# Antibody edits against a Deinococcus GAF domain protein

The target is a GAF domain-containing protein from Deinococcus sp. 14RED07, or possibly one domain of it: MSADFMPPIDPSADQRRLEVLASYRILDTPAEAAFNRLAHLSADVFDVPLAAVTFMTQDEQWFKACVGAELQVNARSGSFCQALFEVGAPDVLVVPDTLADDRFKDFAVVSGFPFLRFYAGAPLVSPEGVRIGTLCLYDVV

The starting antibody Fv, numbered sequentially along each chain, is: VH: EVKLQESGPSLVKPSQTLSLTCSVTGDSITNQLLSWIRQFPGNRLEYMGFVLRKERAIYNPSLKSRISITRDTSKNQYYLDLNSVTTEDTAVYYCANGFLDYWGQGTTVTVSS VL: DIELTQSPATLSVTPGNSVSISCRASQSFSSSDGKDNLFWYQQKSHESPRLLIKYASELFSGIPSRFSGSGSGTDFTLSINSVETEDLAVYFCQQGQSRPITFGGGTKLEIK

Predicted complex (target, then binder):
Amino acid sequence: MSADFMPPIDPSADQRRLEVLASYRILDTPAEAAFNRLAHLSADVFDVPLAAVTFMTQDEQWFKACVGAELQVNARSGSFCQALFEVGAPDVLVVPDTLADDRFKDFAVVSGFPFLRFYAGAPLVSPEGVRIGTLCLYDVV
Amino acid sequence: EVKLQESGPSLVKPSQTLSLTCSVTGDSITNQLLSWIRQFPGNRLEYMGFVLRKERAIYNPSLKSRISITRDTSKNQYYLDLNSVTTEDTAVYYCANGFLDYWGQGTTVTVSS
Amino acid sequence: DIELTQSPATLSVTPGNSVSISCRASQSFSSSDGKDNLFWYQQKSHESPRLLIKYASELFSGIPSRFSGSGSGTDFTLSINSVETEDLAVYFCQQGQSRPITFGGGTKLEIK
């Protein structure tokens, strides 16, 4: 039972993060050219078919921009980028082979369609120093 | 409203290449995963494969080297090429998005001498 | 390949009654995020398939709430509560859990 009472995120820090995110009023806003250009550039520079700019709510990964797929929302618990919001999270998360990573190998999008095999993500950090979102790269090979 | 429409020949001779076009209106295919599915006489459905950006394509192994799925974003179209057809390739061919929530009307292709 | 076996092959029902359609997979689905890659489709005569249920239990947008999906592992069920005459169709399950993506053989729903 102790592992069930030791969550990978700090609830106080996460609540502050959500308040900071809310202050920017970015959620559920229309597509913006600047975020679309960032996602496109990232996909081209890293030669991947899929890239996104996302923001992490309490329960969802919300997609502000997405290149190569039409993604709207994803459950937070089923997202690769949740790992960037955990205690001790790295500055960049790279998952070179999702099938070889015990954290992700059984995710629906890995074991099933579209059979994602690669993830890389970097946090979007607010001026307050708080991680509010991610720039994500995905590939099927 | 997104609409998908298949087009191409209704009759193809054995050993030839079957070439079909999916024309998409109501949205751009640039950011879509694009699939082909076929339905044989007797209702059996077979997923053929999908293509996405950077010409990443994943095919059903049963079709192996016979299949190619490509796209042309300037025409908002994507294509199925199936080489060396036999009468067993007679089916209704559907285009759909990768998550299979938008399907075309289907086009019937008969392979016969 | 994951084979999907649907039963029954044909089902007759009086409007207003409820039915269940079974889909059994040859291999167990495993999902750490609670989303089994099992989908249900309706195909009416002379039409293309229409998505009803995503991830075993999620009702697709615009689909009537009389349709529901359940199950896990190898056993999945499509339920139609209070069948209507427009529900006459063939119903297919589809797995996206393992390549290649495969479909069940279909269940024909007839209205008495």

However plausible they look, all structures and binding effects here are computed, not measured.

1. What does heavy D27Y/R53W/R56N do to the starting design? The modelled interaction gets much weaker. Heavy Arg53 and Arg56, in CDR-H2, originally form salt bridges with target Asp44 and Asp139, while heavy Asp27 sits near the like-charged target Glu70. The variant cannot be placed reliably, so its contacts are unknown, but losing both positive charges probably outweighs any relief of repulsion. The starting design remains the current lead.

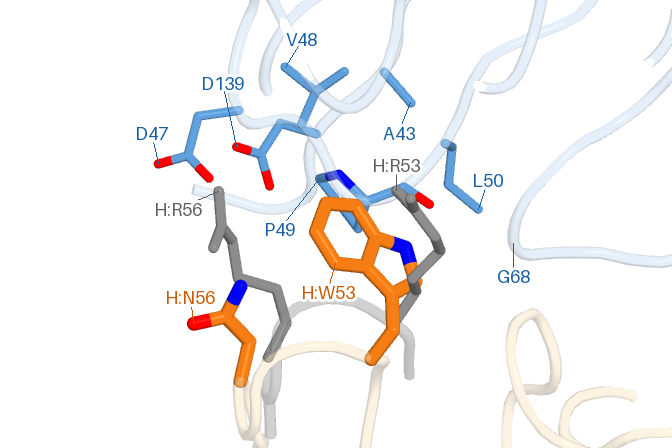
Heavy R53W/R56N laid onto the earlier pose near target Asp47, Pro49 and Asp139, with old side chains gray, new ones orange and target residues blue. Throughout, dashed lines are the polar contacts of just the one model drawn; the text goes by what most predictions agree on, which may be fewer bonds.

2. How does heavy F99Q with light S31N/N37D fare? It is predicted to bind more weakly and is dropped. Heavy Phe99 in CDR-H3 rests on target Phe113, whereas glutamine lies against target Gln72. In CDR-L1, light Asn31 gains a hydrogen bond to target Ser111, but light Asp37 and the neighbouring Asp33 lose their bonds to the target Ala108 backbone. Aspartate lacks asparagine's amide donor, which may contribute.

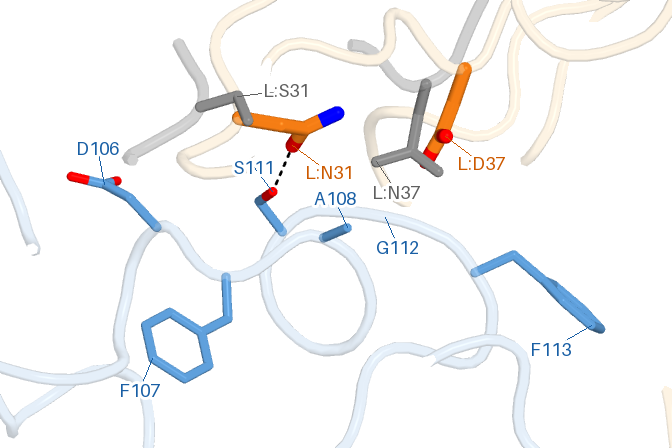
Light S31N/N37D beside target Asp106, Ala108 and Ser111.

3. What follows from heavy N31L with light Y55F/R99Y? Predicted binding hardly changes, and the current lead stays. Heavy Leu31 gives up asparagine's hydrogen bonds along target Gly68 to Glu70, and light Phe55 loses a marginal contact with target Ala108. Light Tyr99 still meets target Phe115, without placing a positive charge near target Arg117. Gains and losses may cancel.

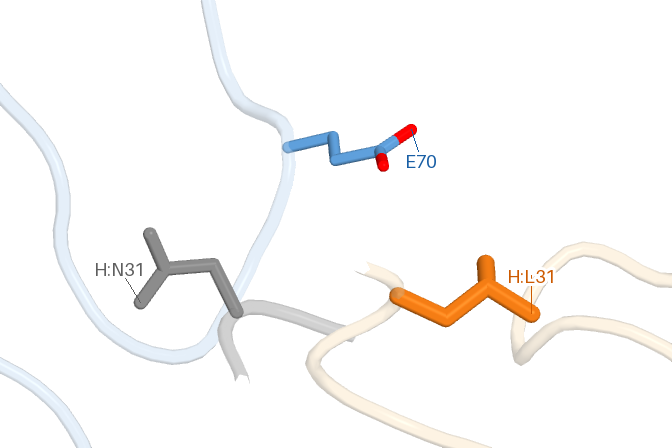
Heavy N31L near target Glu70, with the old binder laid onto the new pose.

4. What is the effect of heavy D27V/R53K/F99L? The modelled interaction gets weaker, so the edits are discarded. Heavy Lys53 keeps the salt bridge to target Asp44 but loses arginine's hydrogen bond to the target Val48 backbone and its contact with Gly68. Heavy Val27 makes no lasting contact, and heavy Leu99 trades target Phe113 for Gln72. Charge alone may not replace arginine's broad, hydrogen-bonding tip.

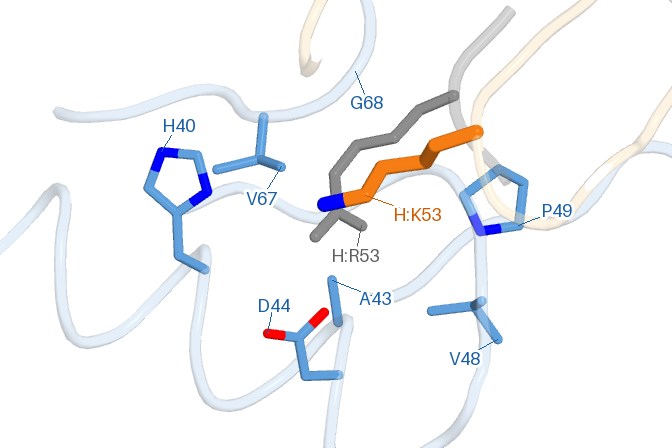
Heavy R53K among target Asp44, Val48, Pro49 and Gly68.

5. What happens with heavy L33F and light R99N? The design is predicted to bind more tightly and becomes the current lead. Heavy Phe33 in CDR-H1 meets target Ala69 and Phe113 as leucine does, but offers a larger, aromatic surface. Light Asn99 in CDR-L3 keeps the contact with target Phe115 while removing a like charge near Arg117, and heavy Ile58 now reaches that same phenylalanine. Either edit could be responsible.

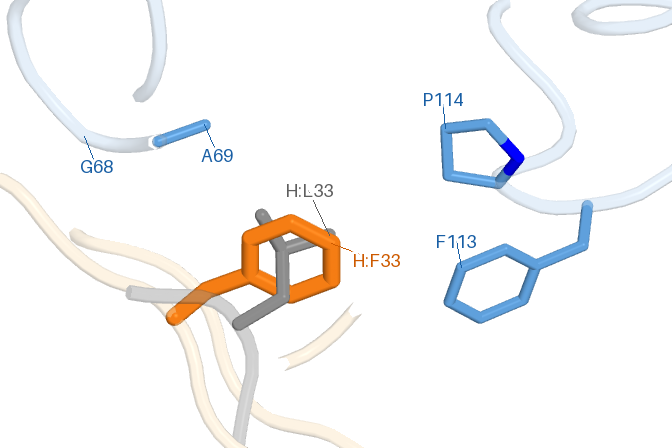
Heavy L33F next to target Ala69, Phe113 and Pro114.

6. Where does heavy F33R/R56K with light G96D take the design? Its modelled interaction is far weaker, with no dependable pose, and it is set aside. In the current lead, heavy Phe33 covers nonpolar target residues, light Gly96 makes a backbone hydrogen bond with target Phe113, and heavy Arg56 bonds to both target Asp139 and the Asp47 backbone. Two new charges beside a hydrophobic patch could be costly, as could lysine's smaller set of donors.

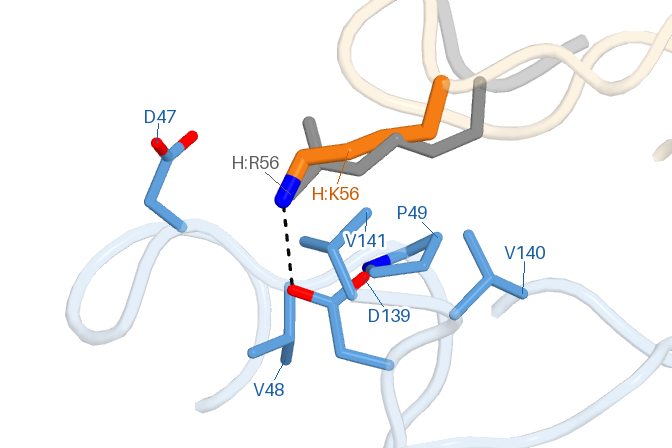
Heavy R56K near target Asp47, Asp139 and Val140.

7. How does heavy G98A with light D33G/Y55H compare? The combination is predicted to be harmful and is not kept. Heavy Ala98 adds packing against target Phe113, but light Gly33 loses aspartate's contact with target Phe107 and its bond to the Ala108 backbone. Light Asn37 also loses its bond there, and light His55 has no persistent partner. A loosened CDR-L1 is one possible cause.

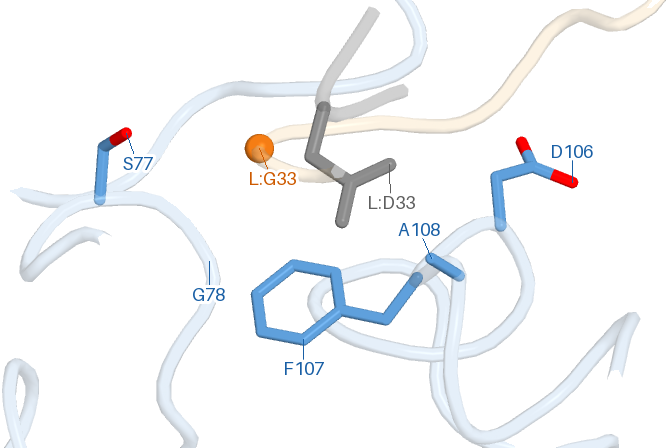
Light D33G beside target Ser77, Phe107 and Ala108.

8. What comes of heavy R56S/G98S? Predicted binding is much weaker, leaving the current lead in place. Heavy Ser56 loses arginine's salt bridge to target Asp139, its backbone bond to Asp47 and its packing on Pro49, Val140 and Val141. Heavy Ser98 finds the target Gly68 backbone, but the whole pose shifts. Serine is probably too short to hold this edge of the site.

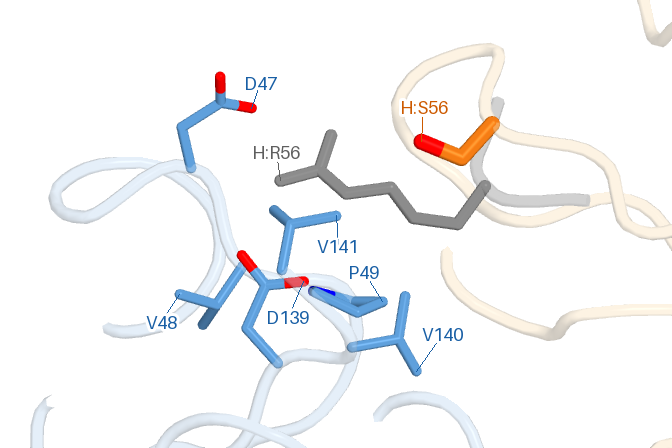
Heavy R56S near target Asp47, Pro49, Asp139 and Val140.

9. Does heavy N31D with light I101V alter the prediction? The pair is predicted to be harmless but brings no gain, so it is not adopted. Heavy Asp31 hydrogen-bonds to target His40 and exchanges a backbone bond with Glu70 for one with Ala69. The shorter light Val101 only grazes target Phe113, where isoleucine packs against it. As in step 3, heavy position 31 appears tolerant.

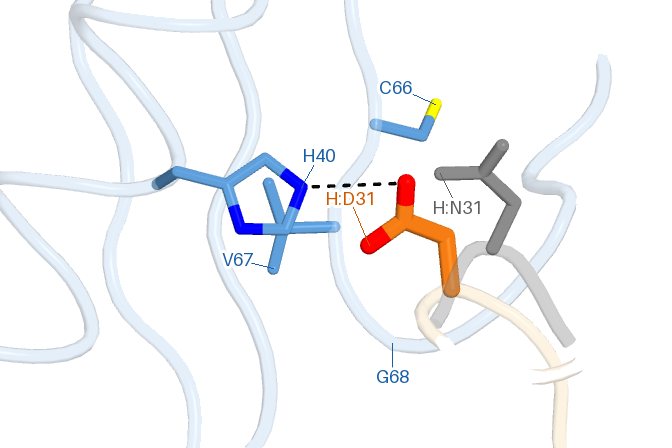
Heavy N31D near target His40, Val67 and Gly68.

10. What results from heavy Q32S/F33S/K54N? The variant is predicted to bind more weakly and is dropped. Heavy Ser32 loses a hydrogen bond to target Glu70. Heavy Ser33 bonds to the target Gly68 backbone but abandons the ring's packing on Ala69 and Phe113. Heavy Asn54 touches target Pro49 without lysine's salt bridges to Asp44 and Asp47. Lost packing and lost charge pairing could both matter.

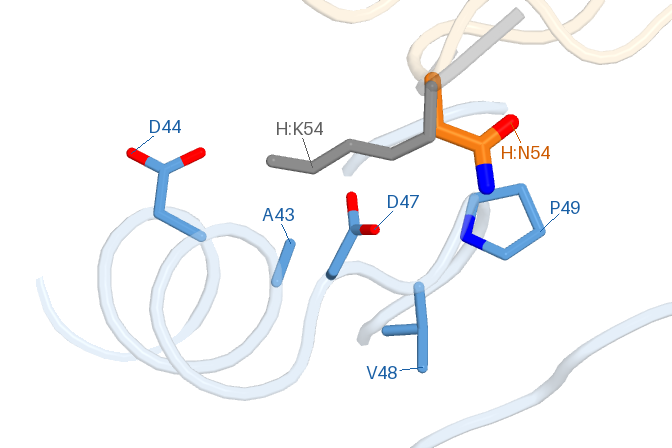
Heavy K54N beside target Asp44, Asp47 and Pro49.

11. What about heavy F99Q with light D33N? The modelled interaction is about as strong as before, and the current lead stands. Heavy Gln99 leaves target Leu71 and Phe113 for Gln72, while heavy Phe33 gains a contact with target Pro114. Light Asn33 only brushes target Ala108, losing the backbone bond and the Phe107 contact. Neither original side chain seems essential, which cautions against blaming step 7 on light D33G alone.

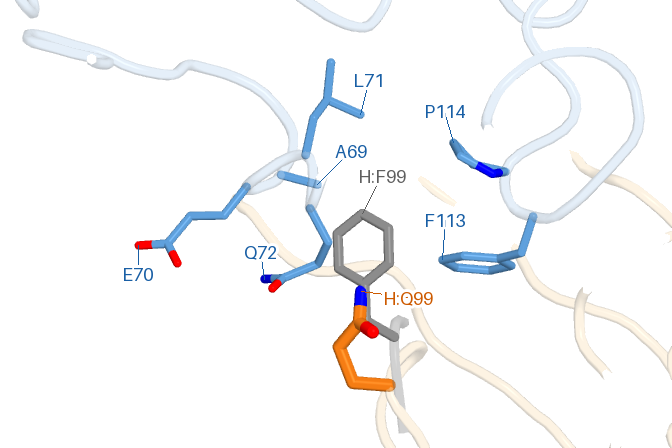
Heavy F99Q among target Leu71, Gln72 and Phe113.

12. How does heavy T30D/F99Q with light Q97R perform? The modelled interaction gets stronger, making this the current lead. Heavy Asp30 keeps threonine's backbone bond to target Gly68, and heavy Gln99 again lies on target Gln72. Light Arg97 turns a glancing contact into a backbone bond with target Gly112. Heavy Phe33 gains target Leu50 and Pro114, and heavy Phe50 gains target Phe115. Since heavy F99Q also appears in steps 2 and 11, its partners or the combination probably account for the gain.

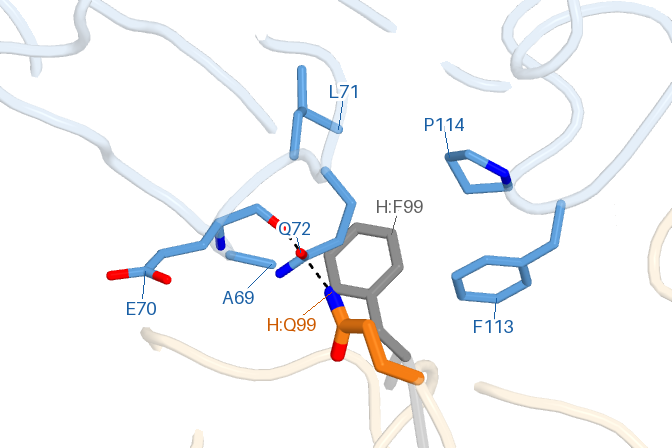
Heavy F99Q near target Gln72, Phe113 and Pro114.

13. What does heavy N31E/R53Y with light N99I do? It is predicted to be very harmful and is discarded. Heavy Tyr53 still packs against target Pro49 and Val67, but a neutral hydrogen bond replaces the salt bridge to Asp44, and the bond to the Pro49 backbone disappears. Heavy Glu31 gains a backbone bond with target Glu70. Light Ile99 stays on target Phe115, though heavy Phe50 and Ile58 leave it. The missing positive charge is a likely contributor.

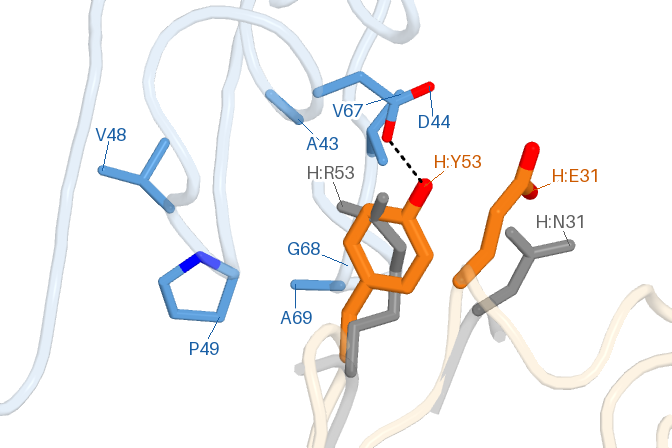
Heavy N31E/R53Y near target Asp44, Pro49, Val67 and Gly68.

14. What is the outcome of heavy L52V/R53G/I58R? Predicted binding is weaker, so the current lead is retained. Heavy Gly53 forfeits arginine's salt bridge and nearly all its packing. Heavy Val52 keeps target Pro49 but swaps Leu50 for Val140. Heavy Arg58 stays on target Phe115 and bonds to the Val140 backbone, yet brings a like charge near Arg117. The loss is smaller than with tryptophan or tyrosine at heavy 53, perhaps because bulk adds a cost, though the accompanying edits differ.

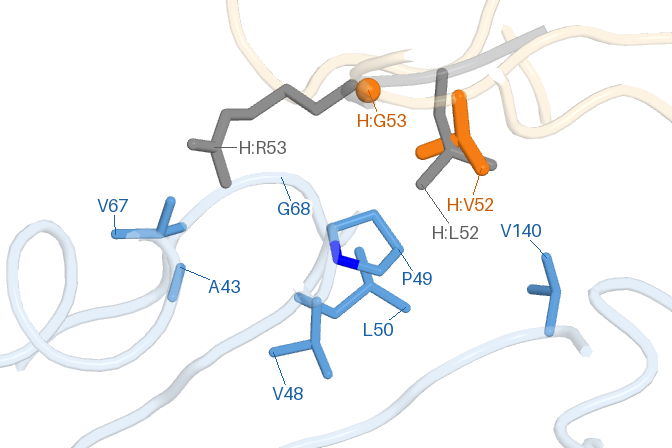
Heavy L52V/R53G beside target Pro49, Leu50, Val67 and Val140.

15. How does heavy Q32D with light G96S/S98A turn out? The design is predicted to bind more tightly and takes over as the current lead. Heavy Asp32 and light Ser96 keep the existing backbone bonds to target Gly68 and Phe113, respectively. Light Ala98, like serine, only skims the target, and light Ile101 loses its contact with target Phe115. These contacts do not explain the gain.

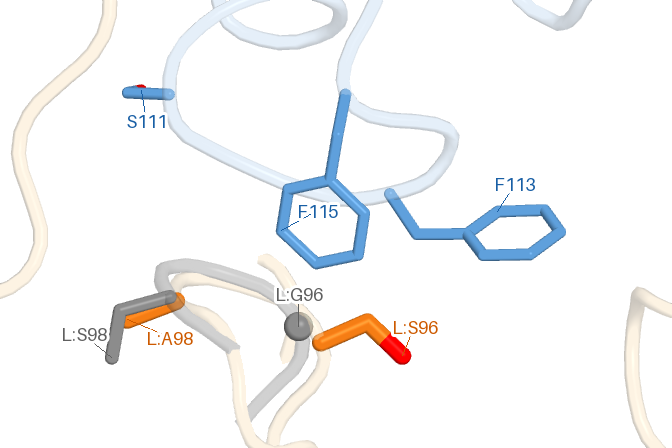
Light G96S/S98A near target Ser111, Phe113 and Phe115.

16. What follows from heavy R56E with light S31L/S32G? The modelled interaction gets far weaker, and the edits are rejected. Heavy Glu56 still packs on target Pro49 and Val140, but loses the Asp47 backbone bond and faces Asp139 with a like charge. Light Leu31 and Gly32 give up the serines' packing on target Ala108 and Phe107. Charge reversal is the likeliest cause, in keeping with the other edits at heavy 56.

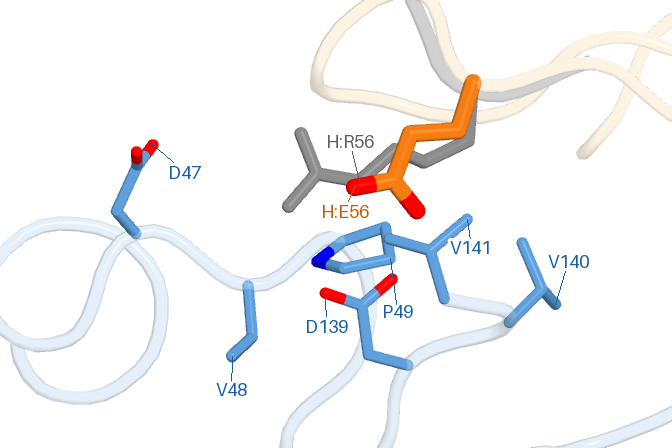
Heavy R56E near target Asp47, Pro49, Asp139 and Val140.

The best design comes from step 15 and carries heavy T30D/Q32D/L33F/F99Q and light G96S/Q97R/S98A/R99N. It has a confidently modelled interface and is predicted to bind much more tightly than the start.

Its sequence is: VH: EVKLQESGPSLVKPSQTLSLTCSVTGDSIDNDFLSWIRQFPGNRLEYMGFVLRKERAIYNPSLKSRISITRDTSKNQYYLDLNSVTTEDTAVYYCANGQLDYWGQGTTVTVSS VL: DIELTQSPATLSVTPGNSVSISCRASQSFSSSDGKDNLFWYQQKSHESPRLLIKYASELFSGIPSRFSGSGSGTDFTLSINSVETEDLAVYFCQQSRANPITFGGGTKLEIK

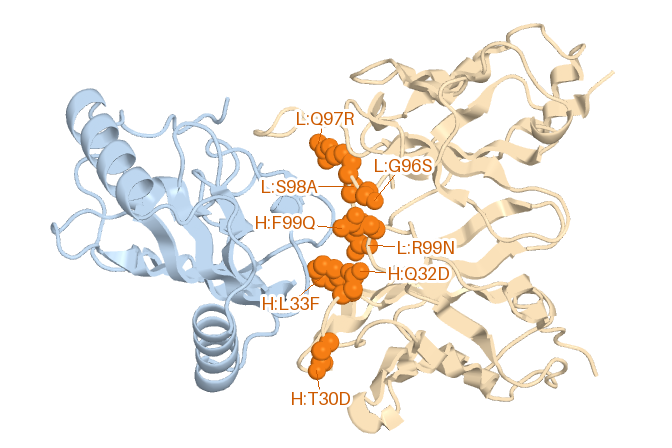
The final complex, with the target pale blue, the binder pale orange and side chains that differ from the start as orange spheres.

What does this target want from a binder? The predictions favor a positively charged CDR-H2, with heavy Arg53, Lys54 and Arg56 facing target Asp44, Asp47 and Asp139. Both arginines also pack against target Pro49 and hydrogen-bond to nearby backbone. Every variant replacing either one is predicted to bind more weakly, even with lysine, and much more weakly whenever heavy 56 changes, although no edit is tested alone.

The predictions also favor nonpolar cover for target Leu50 and Phe113 to Phe115, supplied by heavy Phe33, Phe50, Leu52 and Ile58 and light Ile101. Light Ser96 and Arg97 add backbone bonds to target Phe113 and Gly112, and heavy Asp32 adds one to target Gly68. Heavy 31 and 99 appear more forgiving. The changes to avoid are removing or reversing the CDR-H2 charges, making heavy 33 small or charged, and probably placing a positive side chain near target Arg117.